Biochemist: What surface does this nanobody cover? Its target is a ubiquitin-like domain-containing protein from Eubacteriales.

Target: MIMVDVTVPSVGRQYNFSLEEQTPISLLIAEISEVICQKEGCRLDGDSQNLHMCSRDRQCILSGGATLSQYGIENGAQLILV

Starting nanobody: QVQLVESGGALVQPGGSLRLSCAASGFTLSNYNMRWYRQAPGKEREWVAGITAVSGYTSYEDSVKGRFTISRDDARNTVYLQMNSLKPEDTAVYYCAKINSILDPGKYAYWGQGTQVTVSS

A model of the two together, with the target as the first chain:
């Protein structure tokens, strides 16, 4: 488990998540978007398959088929969900 | 009190099928993302499949894609794993999991006791 900050520009907010770093990023995106929508009472644009997770620190889009651990993402990482 | 009870594990021959069930109590299943994990003897627990609460988005580990199907019946507070074309490497204890996040201040994960699946000729 690692703690990361996820910025979601479409909602205009940042969230702190505790994530399993060996879970596929595509599943993390889907789960996070569901939780944020439930909490905010809103829908993120489109379904979760159209969202991308980006690393601010590594300045790249993360592959949905990979894991956070494969990118070496650690506690305190700054992520963006677009 | 949160509880997850897995059932349906059995001894089957290669190529066989099983349906696992995960009965949830102590929480409303429709509010939570759910996953299946498995643990073979001497190995770490590994993710197998996941299903999201509202959209019903499903995702699978590569080795089970096309063979396993996760589903949920929120009215029965139950999650299923349909396993087809079983192989000896699918032998493991299978666990249902309710995954919490910092936005849900409960435990990070609640696990059932597991159900044993054995695929052997």
């Amino acid at each position: 488990m690692i703690m990361v900050d996820v910025t979601v520009p479409s909602v205009g907010r940042q969230y702190n998540f505790s994530l399993e770093e060996q879970t596929p990023i595509s599943l993390l995106i889907a789960e996070i978007s569901e939780v944020i929508c439930q909490k905010e009472g809103c829908r993120l644009d489109g379904d979760s398959q159209n969202l991308h997770m980006c690393s601010r620190d590594r300045q790249c889009i993360l592959s949905g088929g990979a894991t956070l651990s494969q990118y070496g993402i650690e506690n305190g990482a700054q992520l963006i969900l677009v | 009190q949160v509880q997850l009870v897995e059932s349906g594990g059995a001894l089957v021959q290669p190529g066989g099928s099983l349906r696992l069930s995960c009965a949830a109590s102590g929480f409303t299943l429709s509010n939570y993302n759910m996953r299946w994990y498995r643990q073979a003897p001497g190995k770490e627990r590994e993710w197998v499949a996941g299903i999201t609460a509202v959209s019903g988005y499903t995702s699978y580990e590569d080795s089970v894609k096309g063979r396993f199907t996760i589903s949920r019946d929120d009215a029965r507070n139950t999650v299923y794993l349909q396993m087809n074309s079983l192989k000896p490497e699918d032998t493991a204890v299978y666990y249902c999991a309710k995954i919490n996040s910092i936005l849900d201040p409960g435990k990070y994960a609640y696990w059932g006791q597991g159900t044993q699946v054995t695929v052997s000729s």

Structural biologist: It covers the target helix bearing L27, E31 and E34, the strand around F17, and the loop holding E20. Numbering is sequential along each chain, with no antibody scheme. All structures and binding changes here are computed, and none is confirmed by measurement.

Biochemist: What do the first round's swaps, L103F and Y108N in CDR3, do?

Structural biologist: They score level with the start, which remains the baseline, our best design so far. Phenylalanine meets target K39 just as leucine does, while the shorter asparagine gives up tyrosine's packing against target M1 and S18.

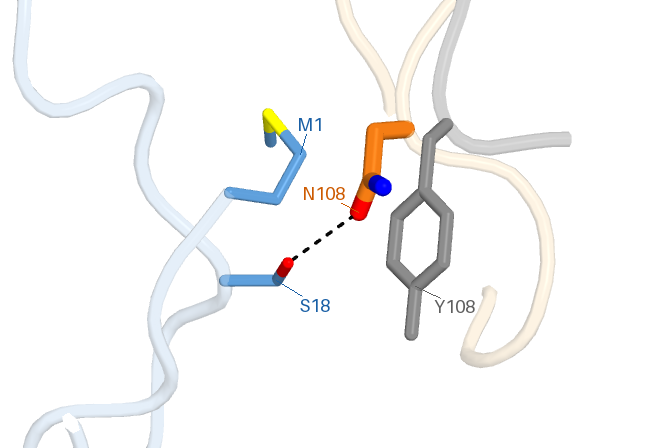
Y108N near target M1 and S18, with the old side chain gray, the new one orange and target residues blue. Here and below, any dashes link polar atoms that lie close in one sampled model; the text counts only contacts that most of the models share.

Biochemist: And N33Q in CDR1 with I102V in CDR3?

Structural biologist: That scores far below the baseline. Originally, N33 hydrogen-bonds to the backbone of target E31, and I102 rests against target N16 and F17. The variant cannot be placed reliably, so its contacts are unknown.

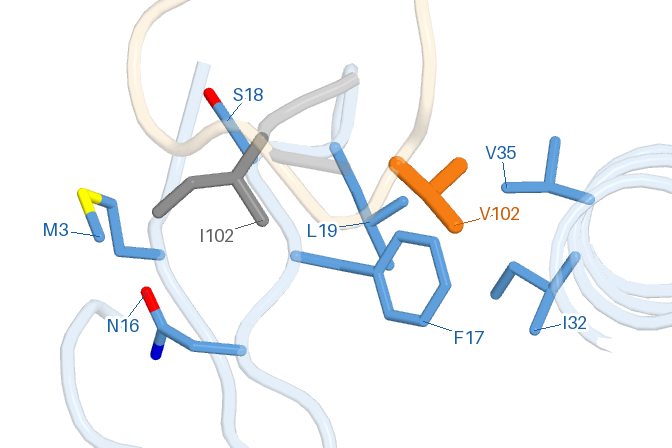
I102V overlaid on the earlier pose, near target N16 and F17.

Biochemist: What about I102F with Y108F?

Structural biologist: The pair is expected to enhance affinity and becomes the baseline. The larger F102 reaches target F17, L19, E31 and V35, and its backbone bonds to that of target S18. F108 keeps target M1 and trades S18 for E20. Broader packing may help, but neither swap is isolated.

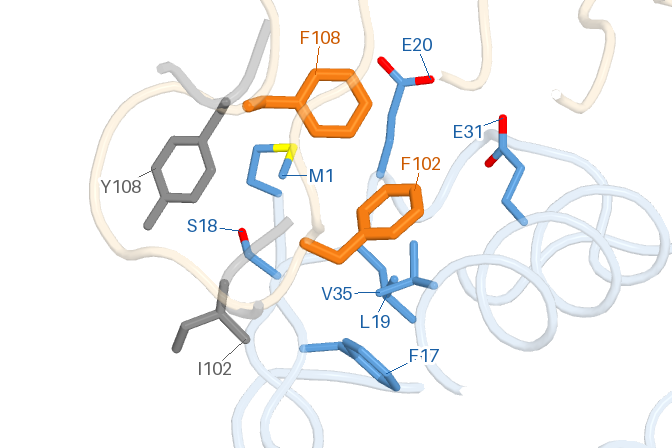
I102F and Y108F among target M1, F17, E20 and V35.

Biochemist: How do G50R and T52R fare in CDR2?

Structural biologist: They are predicted to destabilize the complex severely. G50 only grazes target L27, while T52 fits against the target helix. Two long arginines may crowd that space, though no dependable structure emerges to show it.

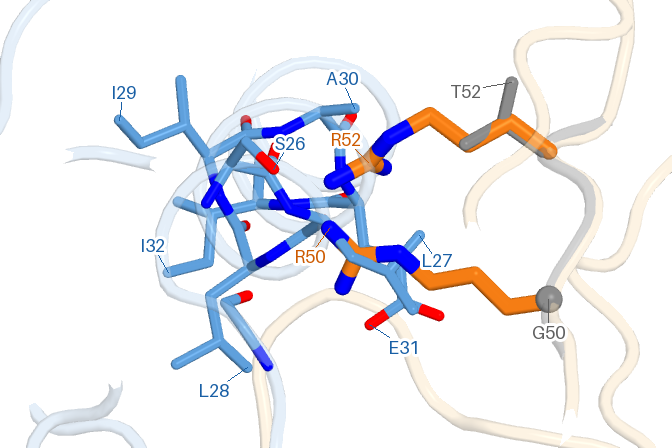
G50R and T52R overlaid on the earlier pose, near target L27, A30 and E31.

Biochemist: And V54R, in the same loop?

Structural biologist: It scores above the baseline and is kept. Valine's backbone hydrogen bond to target E34 gives way to a salt bridge from arginine. Binder S55 loses its bonds to that glutamate, so charge pairing plausibly outweighs them.

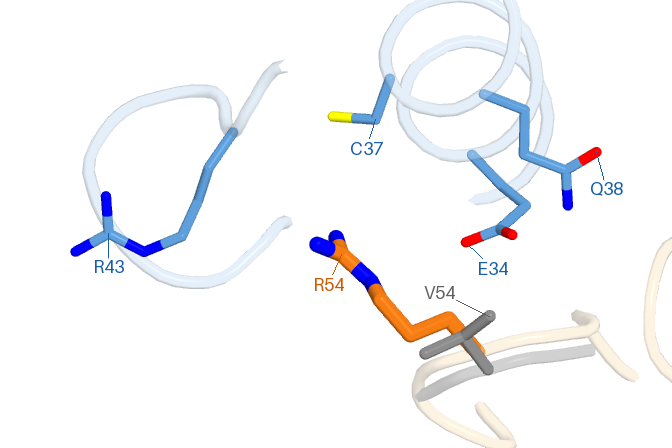
V54R beside target E34 and Q38.

Biochemist: What follows from N33A with K107N in CDR3?

Structural biologist: They are expected to reduce affinity. Alanine still touches target E31 but cannot make asparagine's hydrogen bond, and binder R54 loses its salt bridge. Position 107 has no lasting target contact either way, which suggests, without proving, that N33A is responsible.

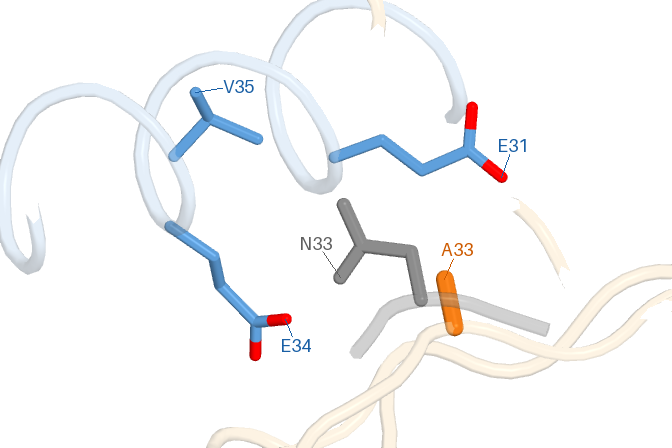
N33A beside target E31, E34 and V35.

Biochemist: What does F102D do alone?

Structural biologist: Predicted affinity is about unchanged, and the baseline keeps F102. Aspartate gives up the ring's packing, now against target F17, V35 and K39. The contacts don't explain why that is tolerated.

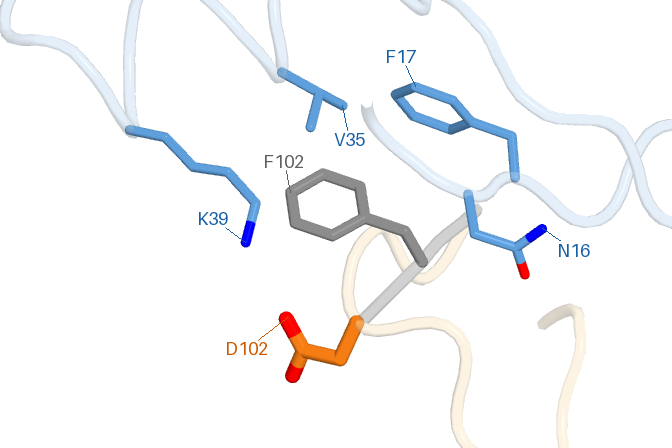
F102D near target F17, V35 and K39.

Biochemist: And G50R with S101G in CDR3?

Structural biologist: This round scores far below the baseline. Beforehand, G50 brushes target L27 and S101 has no consistent partner; afterward, the binder's placement is uncertain. Both G50R variants behave this way, hinting that arginine is too bulky there.

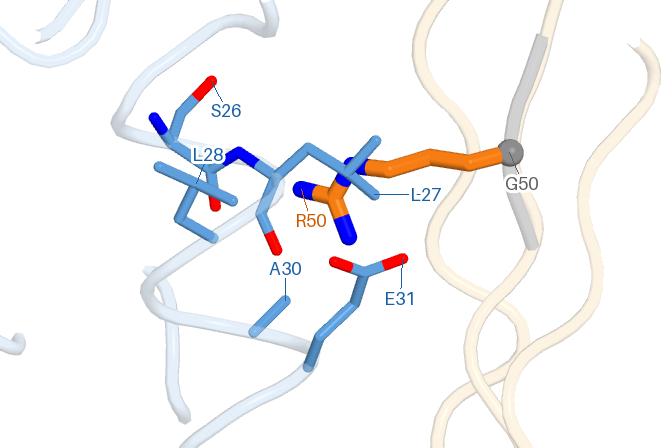
G50R overlaid on the earlier pose, near target L27 and E31.

Biochemist: How about I99Y in CDR3?

Structural biologist: It scores about even and is not kept. Tyrosine lies against target E31, which isoleucine hardly reaches, but the extra contact brings no predicted benefit.

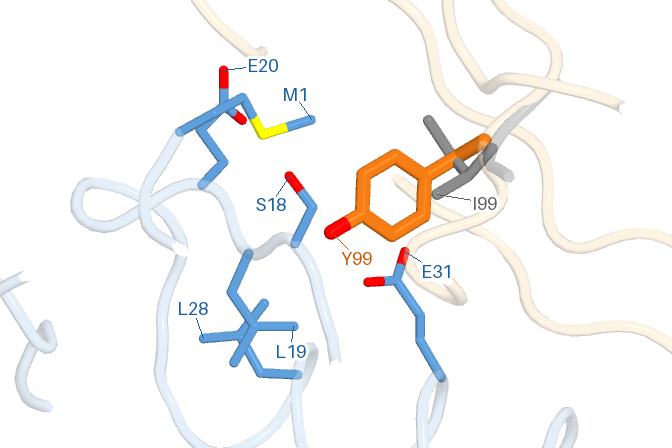
I99Y near target E20, L28 and E31.

Biochemist: And A53N in CDR2 with S101W?

Structural biologist: Together they are predicted to destabilize the complex. Tryptophan gains broad packing, including target F17, L28 and V35. However, N53 sits more loosely against target E34 than alanine does, and binder R54's salt bridge disappears, perhaps outweighing that gain.

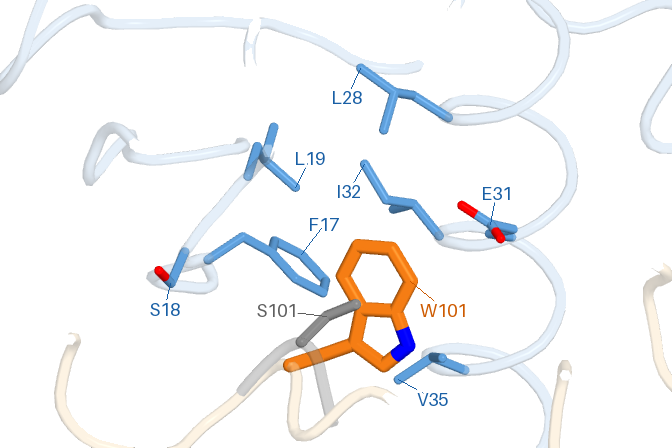
S101W among target F17, L19, L28 and V35.

Biochemist: What happens with L103Y and P105S in CDR3?

Structural biologist: They are expected to enhance affinity greatly, and both enter the baseline. L103 has no persistent contact by now, whereas Y103 lies against target M3, N16 and F17 and forms a backbone-to-backbone hydrogen bond with N16. This may fasten CDR3 along the target strand. Position 105 stays off the interface, though removing proline could help the loop settle.

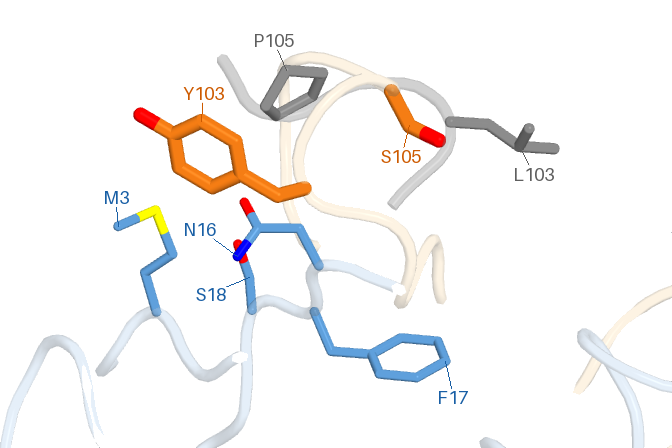
L103Y and P105S near target M3, N16 and F17, with the old binder overlaid on the new pose.

Biochemist: What about Y57V in CDR2?

Structural biologist: It scores far below the baseline. Tyrosine hydrogen-bonds to target S26 and covers L27, A30 and Q49; valine reaches only A30. The site seems to favor a long aromatic side chain with a polar tip.

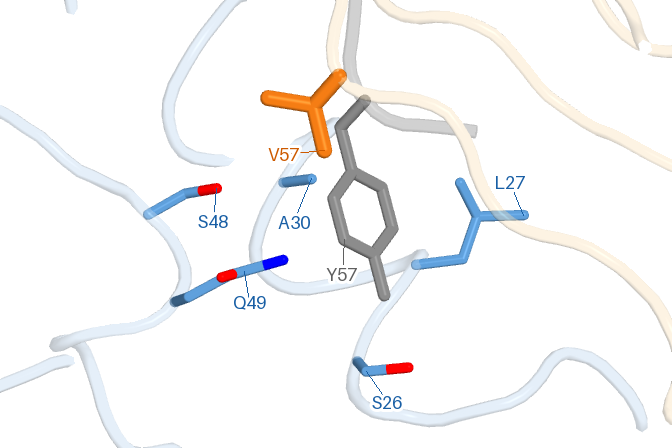
Y57V near target S26, L27, A30 and Q49.

Biochemist: And R35I in CDR1 with S59W in CDR2?

Structural biologist: These are predicted to destabilize the complex sharply. Isoleucine cannot replace arginine's salt bridges to target E20 and E31, and tryptophan adds bulk where serine meets target L27. Either could matter, and the variant has no trustworthy pose.

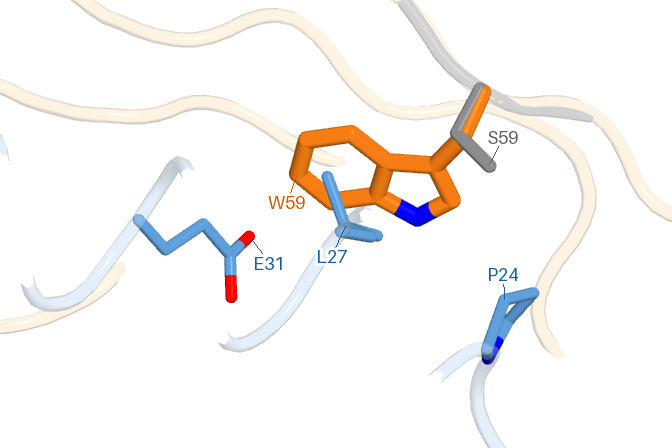
S59W overlaid on the earlier pose, near target P24, L27 and E31.

Biochemist: How do F102I and F108L compare?

Structural biologist: They are expected to reduce affinity substantially. I102 keeps target F17 and adds S18 but loses Y15, V35 and K39. L108 retains target M1 while losing S18 and E20. The earlier tolerance of F102D points toward position 108, although Y108N was also tolerated in a pair, so the surrounding loop may matter.

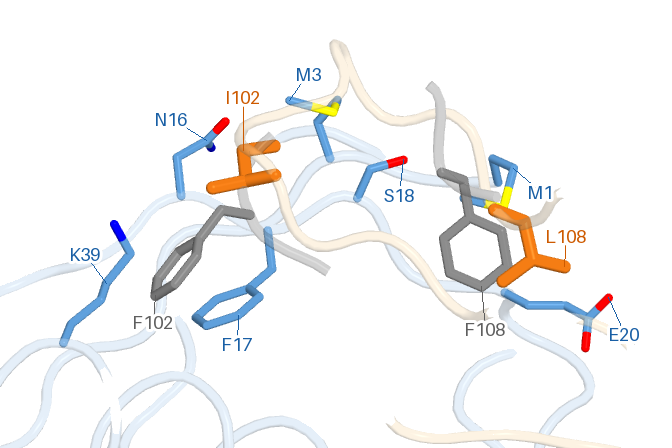
F102I and F108L near target M1, F17, E20 and K39.

Biochemist: What of two histidines, N33H and F108H?

Structural biologist: They score far below the baseline. The polar rings replace an amide bonded to target E31 and a hydrophobic ring against target M1, S18 and E20. With no reliable model of the variant, the cause stays open.

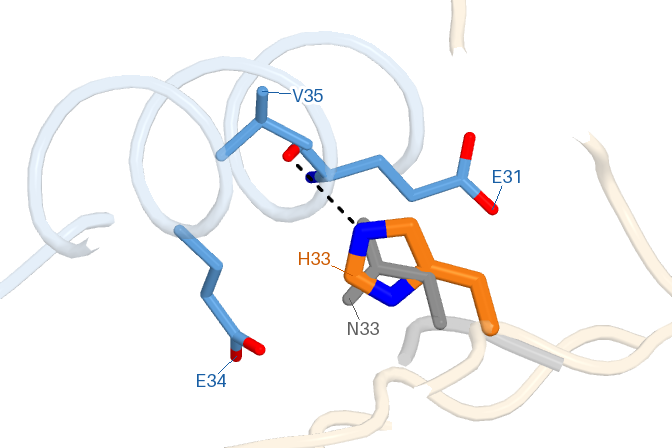
N33H beside target E31, E34 and V35.

Biochemist: And Y57G with F102M?

Structural biologist: The prediction is a strongly destabilized complex. Methionine keeps phenylalanine's target partners, Y15, F17, V35 and K39, while glycine loses all of tyrosine's. Given Y57V, the missing tyrosine is the likelier cause.

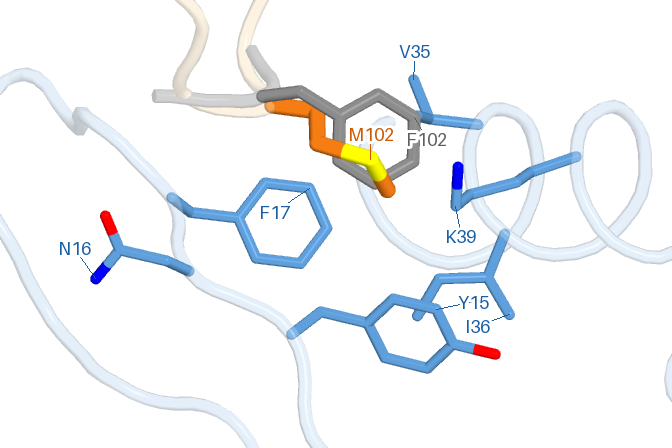
F102M among target Y15, F17, V35 and K39.

Biochemist: What does Y103F do?

Structural biologist: It is expected to reduce affinity greatly. Without the hydroxyl, the ring only skims target N16 and F17, and the backbone bonds from binder positions 103 and 101 to the target strand vanish. The hydroxyl has no evident bonding partner, so its role is unclear.

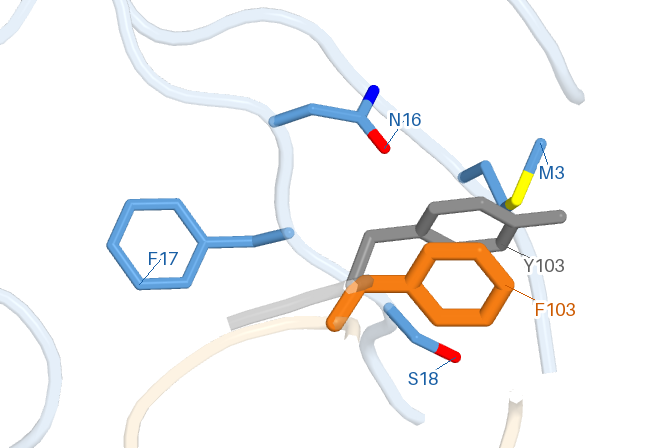
Y103F near target M3, N16 and F17.

Biochemist: And Y103F together with S101G?

Structural biologist: That also scores far below the baseline. Here F103 keeps tyrosine's packing and backbone bond, but G101 loses serine's backbone bond to target S18 and most of its contact with F17. Both Y103F variants lack that S18 bond, a possible shared cause.

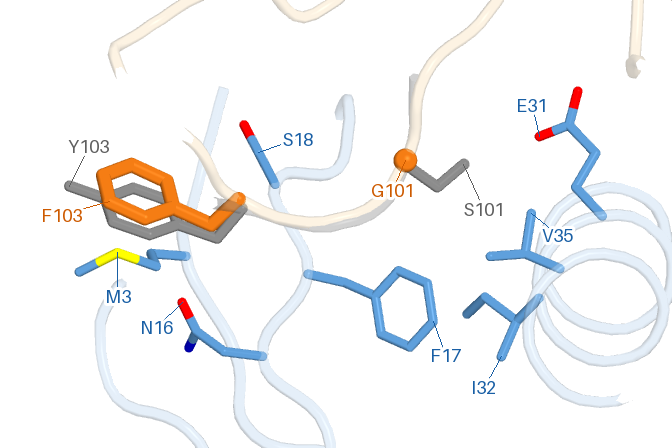
Y103F and S101G near target N16, F17 and S18.

Biochemist: Which design comes out best overall?

Structural biologist: The one carrying V54R, I102F, L103Y, P105S and Y108F. It scores far above the start, with a confidently predicted interface.

Final nanobody: QVQLVESGGALVQPGGSLRLSCAASGFTLSNYNMRWYRQAPGKEREWVAGITARSGYTSYEDSVKGRFTISRDDARNTVYLQMNSLKPEDTAVYYCAKINSFYDSGKFAYWGQGTQVTVSS

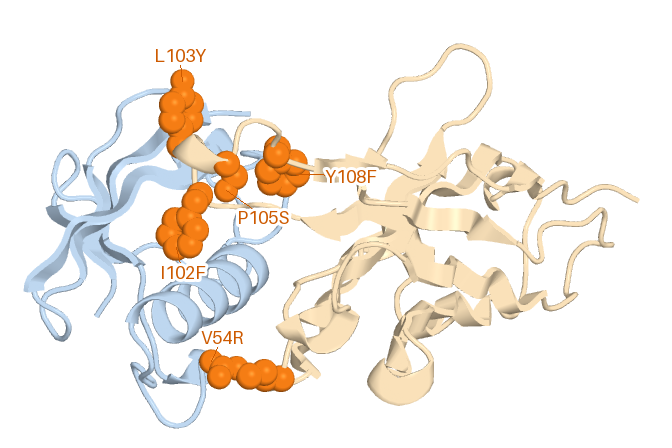
The final complex, with the target pale blue, the binder pale orange and side chains changed from the start as orange spheres.

Biochemist: So what does this target want from a binder?

Structural biologist: The predictions favor positive charges and hydrogen-bond donors facing its glutamates: binder R35 at target E20 and E31, binder R54 at target E34, and binder N33 at the backbone of target E31. The binder's framework adds Y37 against target E20 and W47 against target L27, though neither is varied.

The clearest preferences are for two binder tyrosines, Y57 on the helix and Y103 on the strand, where CDR3 also pairs backbone to backbone. Phenylalanine appears to suit binder position 108, on evidence from paired swaps only, while position 102 seems more tolerant than its packing suggests.

The predictions disfavor shrinking binder Y57 or removing Y103's hydroxyl and, less certainly, putting arginine at binder position 50 or replacing N33 or R35. Added packing alone, as at binder position 99, need not raise predicted affinity.